Reshaping a minibinder against the ribonuclease VapC

The site on VapC, a ribonuclease from the Bacteroidota/Chlorobiota group, is a largely helical surface where hydrophobic side chains lie among charged ones. The chemical problem is to cover the former while leaving the latter either water or a polar partner.

Target sequence: MKYLLDSNICIHFFRGKFGVIDKLRTVGLRNCAISEITLAELVFGAENSDKPEKNHEIIEQFINQLTILPIIDSIRLYSKEKSRLRKEGKMINDFDLLIGCTAVEKDLIMVTENVKEFERISGIRIENWIKR

Starting sequence of the 68-residue binder: MDFFYDEEEFEKIKKEFVKEMKEVKKSGKKGITEESLKVLKKYYNKLKKKGIILTILIVKVFLEMYQN

Modelled complex:
């Protein structure tokens, strides 16, 4: 397991945009994970979509192919990083910080378009699969 | 996996969780402690059986108790 995907990367995969389907085929979905926070974001997005039942089905098929990581094991790292970032004046959205700390804790590459936010986290490795 | 939840049931469990957290925080120790994490893990595991959304919600409640 090598990659932690954010919700935008997952949505691009669902929509077949930016070559994400081919990228995921190359790296293999078995080597990818999402945080339980990212799953919650995808589920909330599906509930608020024009076709909730269809989008929930897409999400269920997707999550059967990858690992869902709990955030509970990253709470201590989150706590330390939040304190450090507050002192440095570089605060991050709490959900993004929890997701990024999960990537660091599990030694995964954070896959995101939001490089500037996630790069504030100590020890994080980041890839942006989206070229616009 | 069950993505939907009973709001009334969650509020009942949330009240129990908050009560236990207040007891742990009476120690006066600053920040997240082993004792507070044990309480969080207890309710996280209880809620995991009921749906993934509930685990996120209880973690959110936990973090809000330490927001200041």
């Amino acid at each position: 397991m090598k990659y932690l995907l954010d919700s935008n990367i997952c949505i691009h995969f669902f929509r077949g945009k930016f070559g994400v389907i081919d990228k995921l085929r190359t790296v293999g979905l078995r080597n990818c994970a999402i945080s339980e926070i990212t799953l919650a974001e995808l589920v909330f997005g599906a509930e608020n979509s024009d076709k909730p039942e269809k989008n929930h089905e897409i999400i269920e098929q997707f999550i059967n192919q990858l690992t869902i990581l709990p955030i509970i094991d990253s709470i201590r790292l989150y706590s330390k990083e939040k304190s450090r970032l507050r002192k440095e004046g570089k605060m991050i959205n709490d959900f993004d910080l929890l997701i990024g700390c999960t990537a660091v804790e599990k030694d995964l590459i954070m896959v995101t378009e939001n490089v500037k936010e996630f790069e504030r986290i100590s020890g994080i490795r980041i890839e942006n699969w989206i070229k616009r | 996996m069950d993505f939907f939840y009973d709001e009334e049931e969650f509020e009942k469990i949330k009240k129990e969780f908050v009560k236990e957290m207040k007891e742990v925080k009476k120690s006066g120790k600053k920040g997240i402690t082993e004792e507070s994490l044990k309480v969080l893990k207890k309710y996280y595991n209880k809620l995991k059986k009921k749906g993934i959304i509930l685990t996120i919600l209880i973690v959110k409640v936990f973090l809000e108790m330490y927001q200041n």

Every structure and effect here is computed, not measured, with effects inferred by comparing modelled interfaces. All mutations are in the binder, and each trial is compared with the parent sequence, the best design so far.

Trial 1. Binder Phe3, in a loop, touches target Val43, while Tyr44, in helix 2, lies against target Glu36 and Ile72 and hydrogen-bonds to Glu36. Would p.Phe3Leu with p.Tyr44Arg compromise the binder's hold?

Prediction: Yes, it likely would. No reliable complex emerges. Arginine could pair with glutamate but may replace the ring's packing poorly, although this trial cannot separate the mutations.

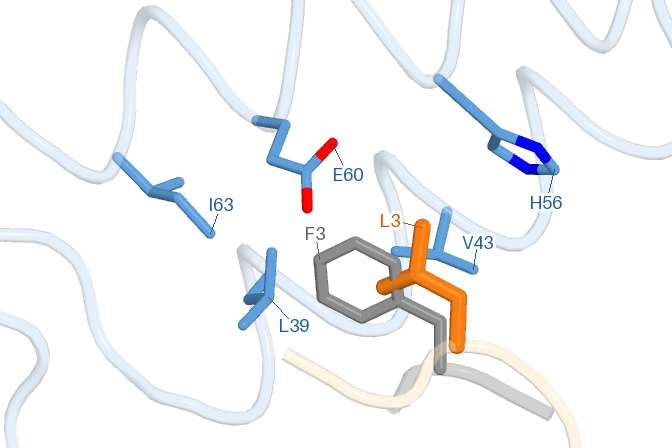
The p.Phe3Leu site near target Val43 and His56, with the old side chain gray, the new one orange and target residues blue. The close-ups each come from a single predicted structure, whose polar contacts are dashed; the text goes by what most predictions agree on, which may be fewer bonds.

Trial 2. In binder helix 2, Leu37 rests on target Ile75 and Arg76, and Leu40 on target Ile72. Does the p.Leu37Glu, p.Leu40Ser variant bind less or more avidly than the parent sequence?

Prediction: Less avidly. The binder cannot be placed with confidence, probably because polar side chains make poor cover for the target's isoleucines.

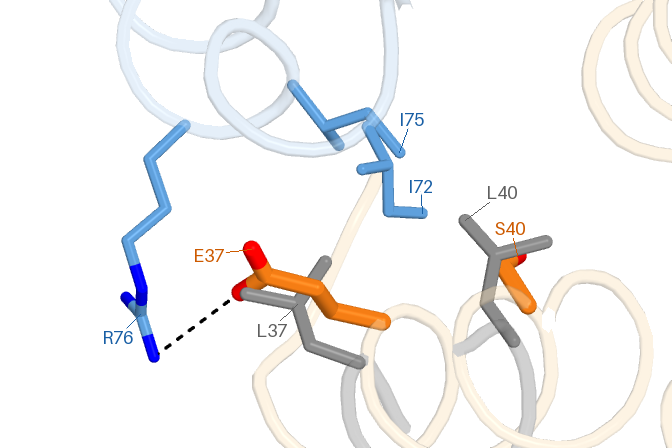
The p.Leu37Glu and p.Leu40Ser sites with target Ile72, Ile75 and Arg76.

Trial 3. Binder Glu8, in helix 1, has no lasting contact with the target. Does p.Glu8Lys favour or disfavour binding?

Prediction: It does neither. Lys8 also stays clear of the target, which probably explains why reversing the charge matters little despite small contact shifts elsewhere.

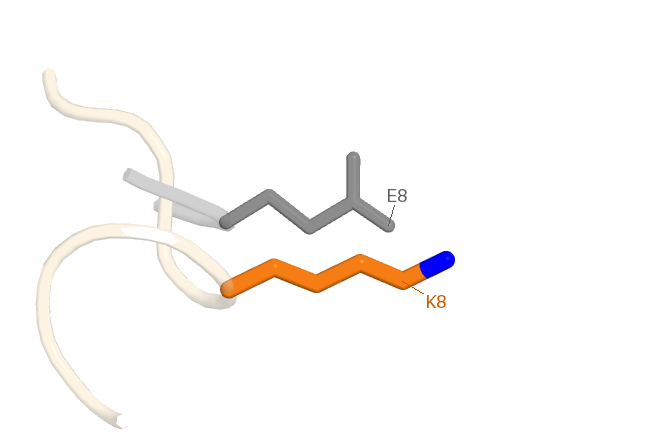
The p.Glu8Lys site, with no target residue near enough to draw.

Trial 4. Binder Phe3 sits against target Val43. Could p.Phe3Leu alone cost the binder some grip?

Prediction: No, the grip stays about as before. Leu3 touches target Val43 and His56, so it seems an adequate hydrophobic substitute in this parent sequence. That points to p.Tyr44Arg as the likelier liability in trial 1.

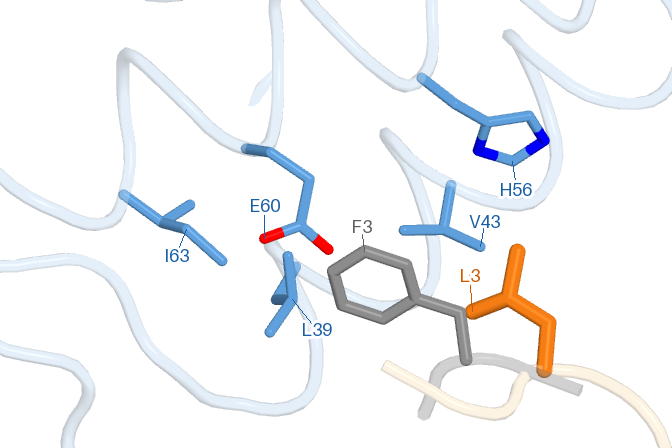
The p.Phe3Leu site with target Leu39, Val43 and His56.

Trial 5. Binder Phe3 meets target Val43, while the loop residue Lys29 has no steady partner on the target. Would p.Phe3Leu with p.Lys29Asp weaken the hold?

Prediction: Unlikely; the hold probably stays the same. Leu3 again reaches target Val43 and His56, and Asp29 remains off the interface, where its charge presumably counts for little.

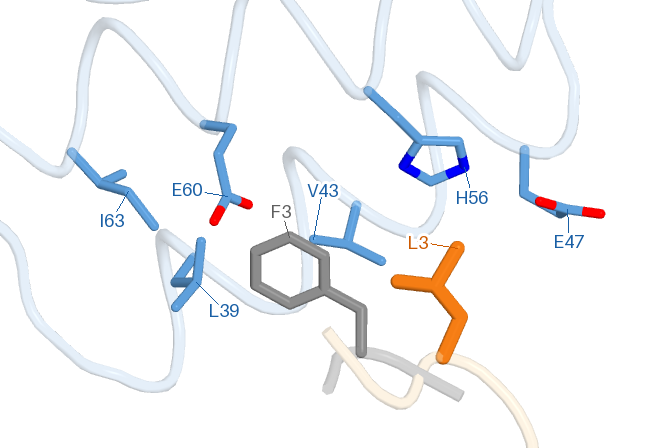
The p.Phe3Leu site with target Val43, Glu47 and His56.

Trial 6. Binder Ile56, in helix 3, nestles against target Glu36 and Ile37. Is the p.Ile56Arg variant a less or more avid binder?

Prediction: Less avid. The model finds no convincing arrangement. Despite the nearby glutamate, a long, charged side chain probably fits this spot badly.

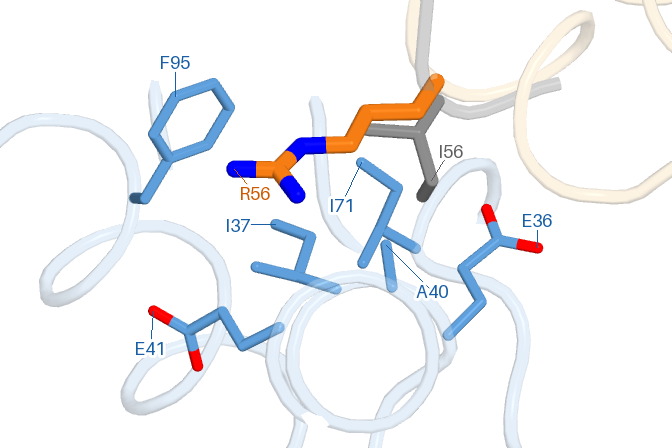
The p.Ile56Arg site with target Glu36, Ile37, Ala40 and Phe95.

Trial 7. Binder Tyr44 and Ile56 both touch target Glu36, and also meet target Ile72 and Ile37, respectively. Do p.Tyr44Lys and p.Ile56Glu together favour or disfavour binding?

Prediction: They disfavour it, and the docking becomes uncertain. Lysine lacks the ring's broad face, and glutamate could repel target Glu36; either may be responsible.

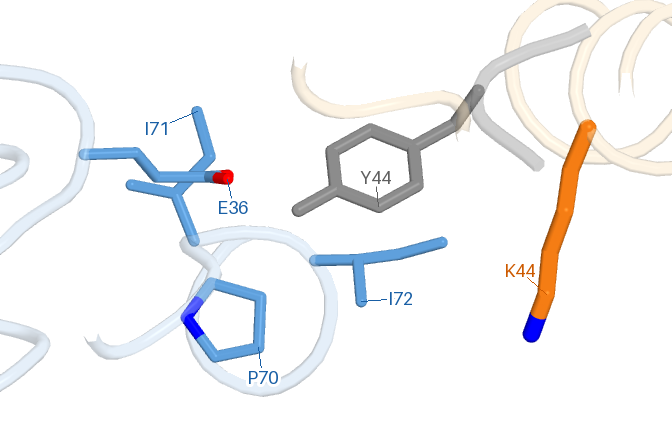
The p.Tyr44Lys site with target Glu36 and Ile72.

Trial 8. In binder helix 3, Val59 contacts target Ile71 and Phe62 grazes target Ile75. Could p.Val59Glu with p.Phe62Tyr cost some grip?

Prediction: Yes, the grip loosens. No trustworthy binding mode is found. Placing a carboxylate against isoleucine is a plausible cause, but the added hydroxyl is not tested separately.

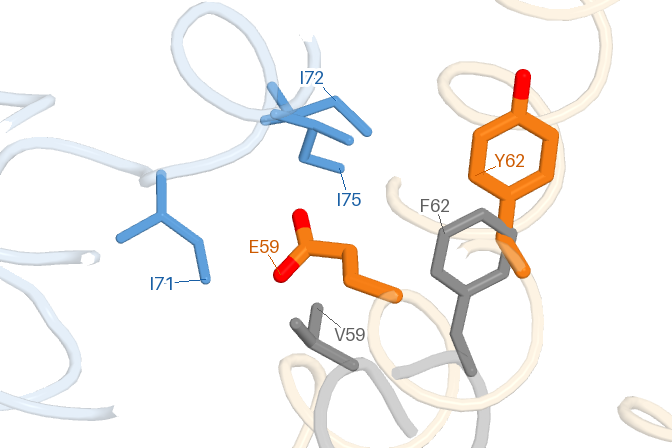
The p.Val59Glu and p.Phe62Tyr sites with target Ile71, Ile72 and Ile75.

Trial 9. Binder Met1 lies on target Leu39 and Ile63, and Ile56 on target Glu36 and Ile37. Would p.Met1His with p.Ile56Val compromise the hold?

Prediction: Unlikely; the hold would probably tighten greatly, and this variant becomes the parent sequence. His1 only brushes target Glu60, but Val56 keeps isoleucine's partners and adds target Ala40 and Phe95. Binder Thr55 gains a hydrogen bond to target Glu36, and binder Lys60 reaches target Phe95. The smaller valine may let helix 3 settle closer, though neither mutation can be credited alone.

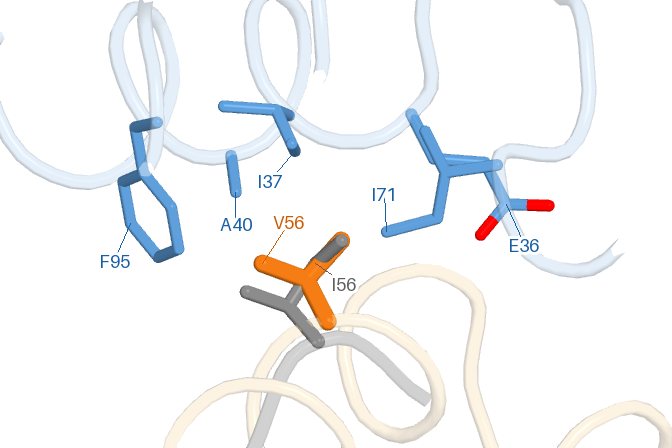
The p.Ile56Val site with target Glu36, Ile37, Ala40 and Phe95.

Trial 10. Binder Phe3 now spans target Val43, His56, Ile59, Glu60 and Ile63, while Thr55, in helix 3, hydrogen-bonds to target Glu36. Does the p.Phe3Leu, p.Thr55Leu variant bind less or more avidly?

Prediction: Less avidly. Leu3 retains only target Val43 and His56, Leu55 skims target Glu36 and Ile71, and binder Val56 loses target Glu36. Reduced coverage at position 3 and extra bulk at 55 may both contribute.

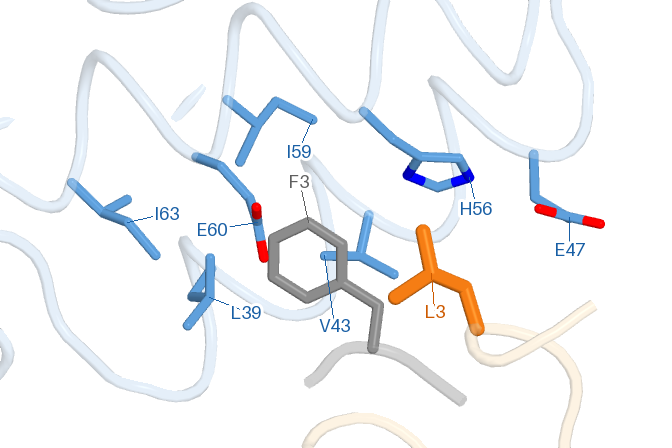
The p.Phe3Leu site with target Val43, His56, Ile59, Glu60 and Ile63.

Trial 11. With binder Phe3 covering that same patch, does p.Phe3Leu by itself favour or disfavour binding?

Prediction: It strongly disfavours binding. Leu3 touches only target Val43. A swap tolerated in trial 4 is now costly, probably because the ring has more contacts to lose in this parent sequence. Why the penalty exceeds that of trial 10 is uncertain.

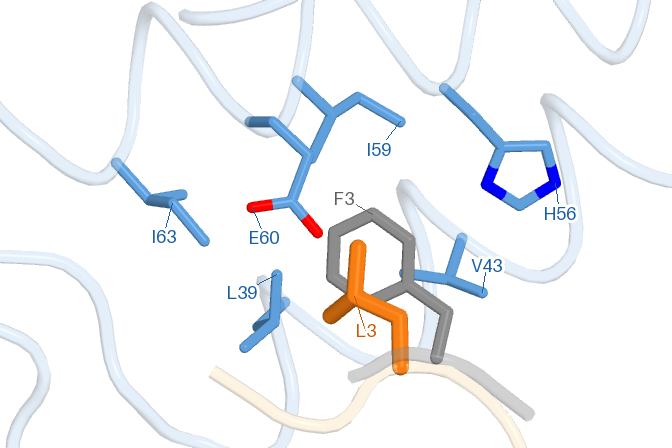
The p.Phe3Leu site with target Leu39, Val43, His56 and Ile63.

Trial 12. Binder Tyr44 hydrogen-bonds to target Glu36 and leans on both it and target Ile72. Could p.Tyr44Gln cost some grip?

Prediction: Yes, the grip loosens greatly. Gln44 keeps the hydrogen bond but loses the packing, and binder Thr55 and Lys60 lose their recently gained contacts. The ring therefore seems to supply something that a hydrogen bond alone cannot.

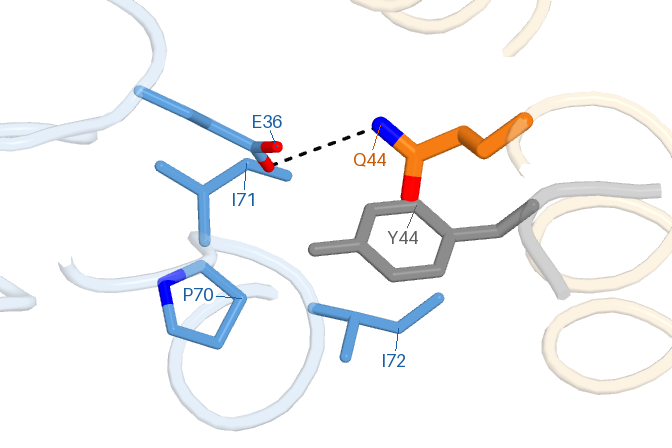
The p.Tyr44Gln site with target Glu36 and Ile72.

Trial 13. In binder helix 3, Ile53 covers target Ala40 and Val43, and Thr55 bonds to target Glu36. Would p.Ile53Val with p.Thr55Leu weaken the hold?

Prediction: Yes, probably. Val53 no longer reaches target Ala40, and Leu55 makes only glancing contact with target Glu36 and Ile71. As in trial 10, binder Val56 loses target Glu36, hinting that Leu55 displaces its neighbour, though the shorter Val53 may share the blame.

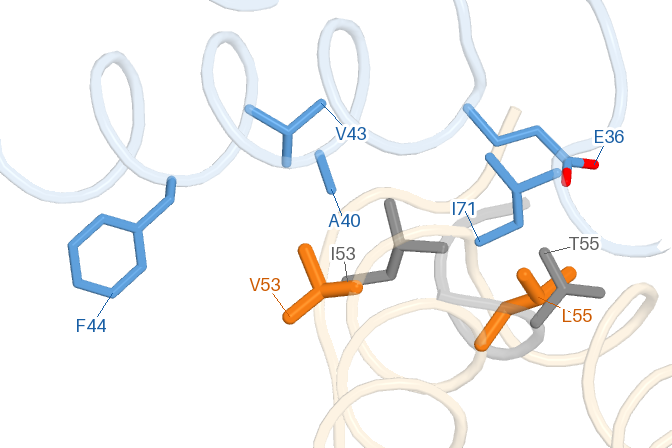
The p.Ile53Val and p.Thr55Leu sites with target Glu36, Ala40, Val43 and Ile71.

Trial 14. Binder Phe4, in a loop, lightly touches target Glu47 and His56, while Val56 fits against target Glu36, Ile37, Ala40 and Phe95. Does the p.Phe4Leu, p.Val56Met variant bind less or more avidly?

Prediction: Far less avidly. Leu4 just grazes target Glu47, Met56 keeps only target Ile37 and Ala40, and binder Thr55 and Lys60 lose their partners. The longer methionine may prop helix 3 away, but its effect is not isolated.

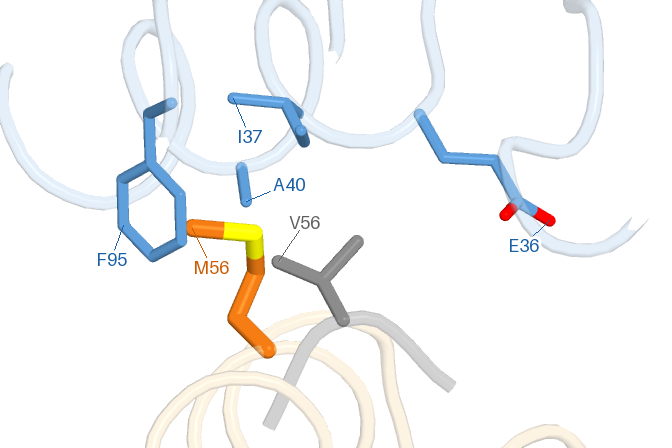
The p.Val56Met site with target Glu36, Ile37, Ala40 and Phe95.

Trial 15. Binder Thr55 donates a hydrogen bond to target Glu36. Does p.Thr55Pro favour or disfavour binding?

Prediction: It favours binding and joins the parent sequence. Pro55 only skims target Glu36, so the hydrogen bond appears dispensable. Binder His1 gains a backbone hydrogen bond to target Glu60 and contact with target Ile63. The local contacts do not explain the gain; compact proline may steady the start of helix 3 without leucine's bulk.

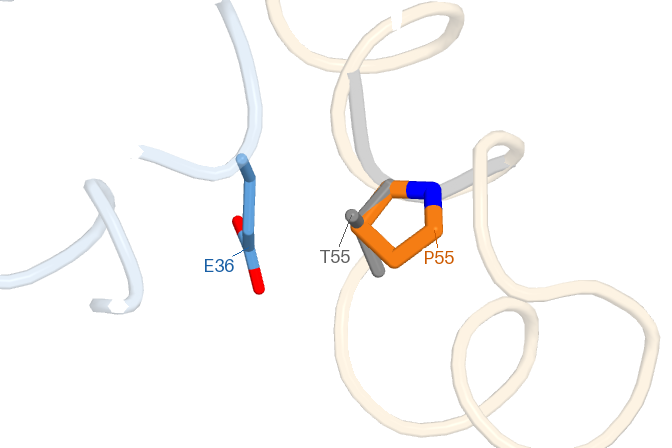
The p.Thr55Pro site with target Glu36.

Trial 16. Binder Leu63, in helix 3, touches target Tyr78, and Gln67, in the terminal loop, hydrogen-bonds to target Asp94. Could p.Leu63Met with p.Gln67Asn cost some grip?

Prediction: No, the grip tightens, and both mutations enter the parent sequence. Met63 reaches target Tyr78, Asp94, Phe95 and Leu98, while Asn67 hydrogen-bonds to target Lys82 and Asp94. Flexible methionine may fill the hydrophobic patch better, and the shorter amide may suit its charged edge; their separate shares are unknown.

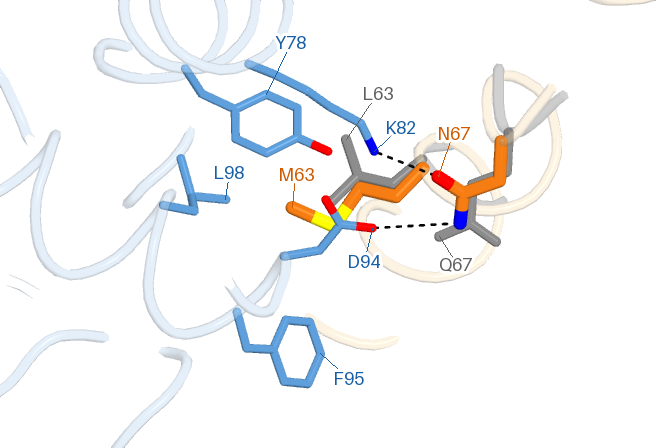
The p.Leu63Met and p.Gln67Asn sites with target Tyr78, Lys82, Asp94, Phe95 and Leu98.

Trial 17. Among the binder's loop residues, Phe4 now rests on target His56, and Thr33 has no consistent target contact. Would p.Phe4Lys with p.Thr33Phe compromise the hold?

Prediction: Unlikely; the hold probably stays about the same, and the parent sequence is retained. Lys4 leaves the interface while Phe33 meets target Arg76 and Ser79. Elsewhere, binder Asn67 gains a hydrogen bond to target Tyr78, but binder Lys48 loses its salt bridge to target Glu36. Gains and losses may cancel.

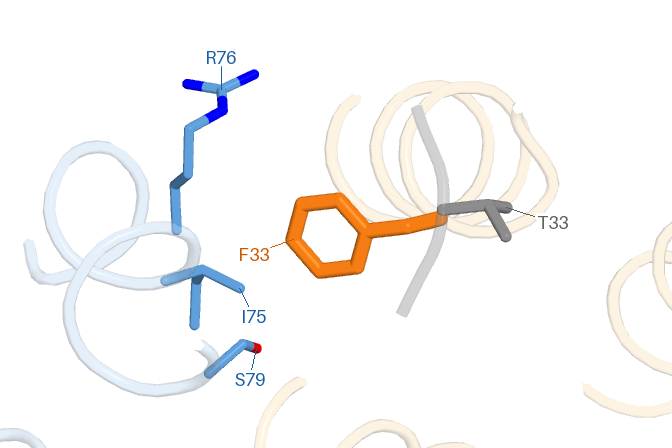
The p.Thr33Phe site with target Ile75, Arg76 and Ser79.

The best design overall comes from trial 16 and carries p.Met1His, p.Thr55Pro, p.Ile56Val, p.Leu63Met and p.Gln67Asn. Its interface is modelled with confidence, and it is predicted to bind far better than the starting design.

Final sequence: HDFFYDEEEFEKIKKEFVKEMKEVKKSGKKGITEESLKVLKKYYNKLKKKGIILPVLIVKVFMEMYNN

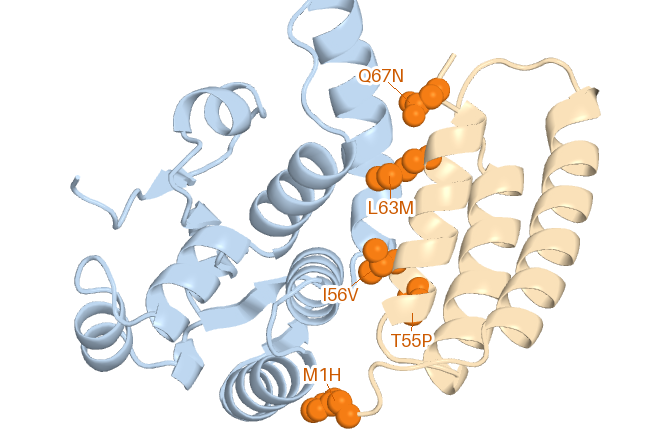
The final complex, with the target pale blue, the binder pale orange and side chains that differ from the start shown as orange spheres.

Against this target, the predictions favour closely fitted hydrophobic side chains. The clearest preferences are aromatic: binder Phe3 over the patch around target Val43, and Tyr44 against target Glu36 and Ile72. Evidence from paired mutations supports small, branched Val56 beside target Ile37, Ala40 and Phe95, flexible Met63 beside target Tyr78 and Leu98, and keeping binder Leu37, Leu40, Ile53 and Val59 on their hydrophobic partners. Position 55 does best with proline.

Polar partners in the final model are binder Glu34 for target Arg76, Lys48 for target Glu36, and Asn67 for target Lys82 and Asp94. The predictions argue against long or charged residues at binder position 56, leucine at 55, polar replacements for the hydrophobic contacts at 37, 40 and 59, and giving up the rings at 3 and 44 once the interface fits closely.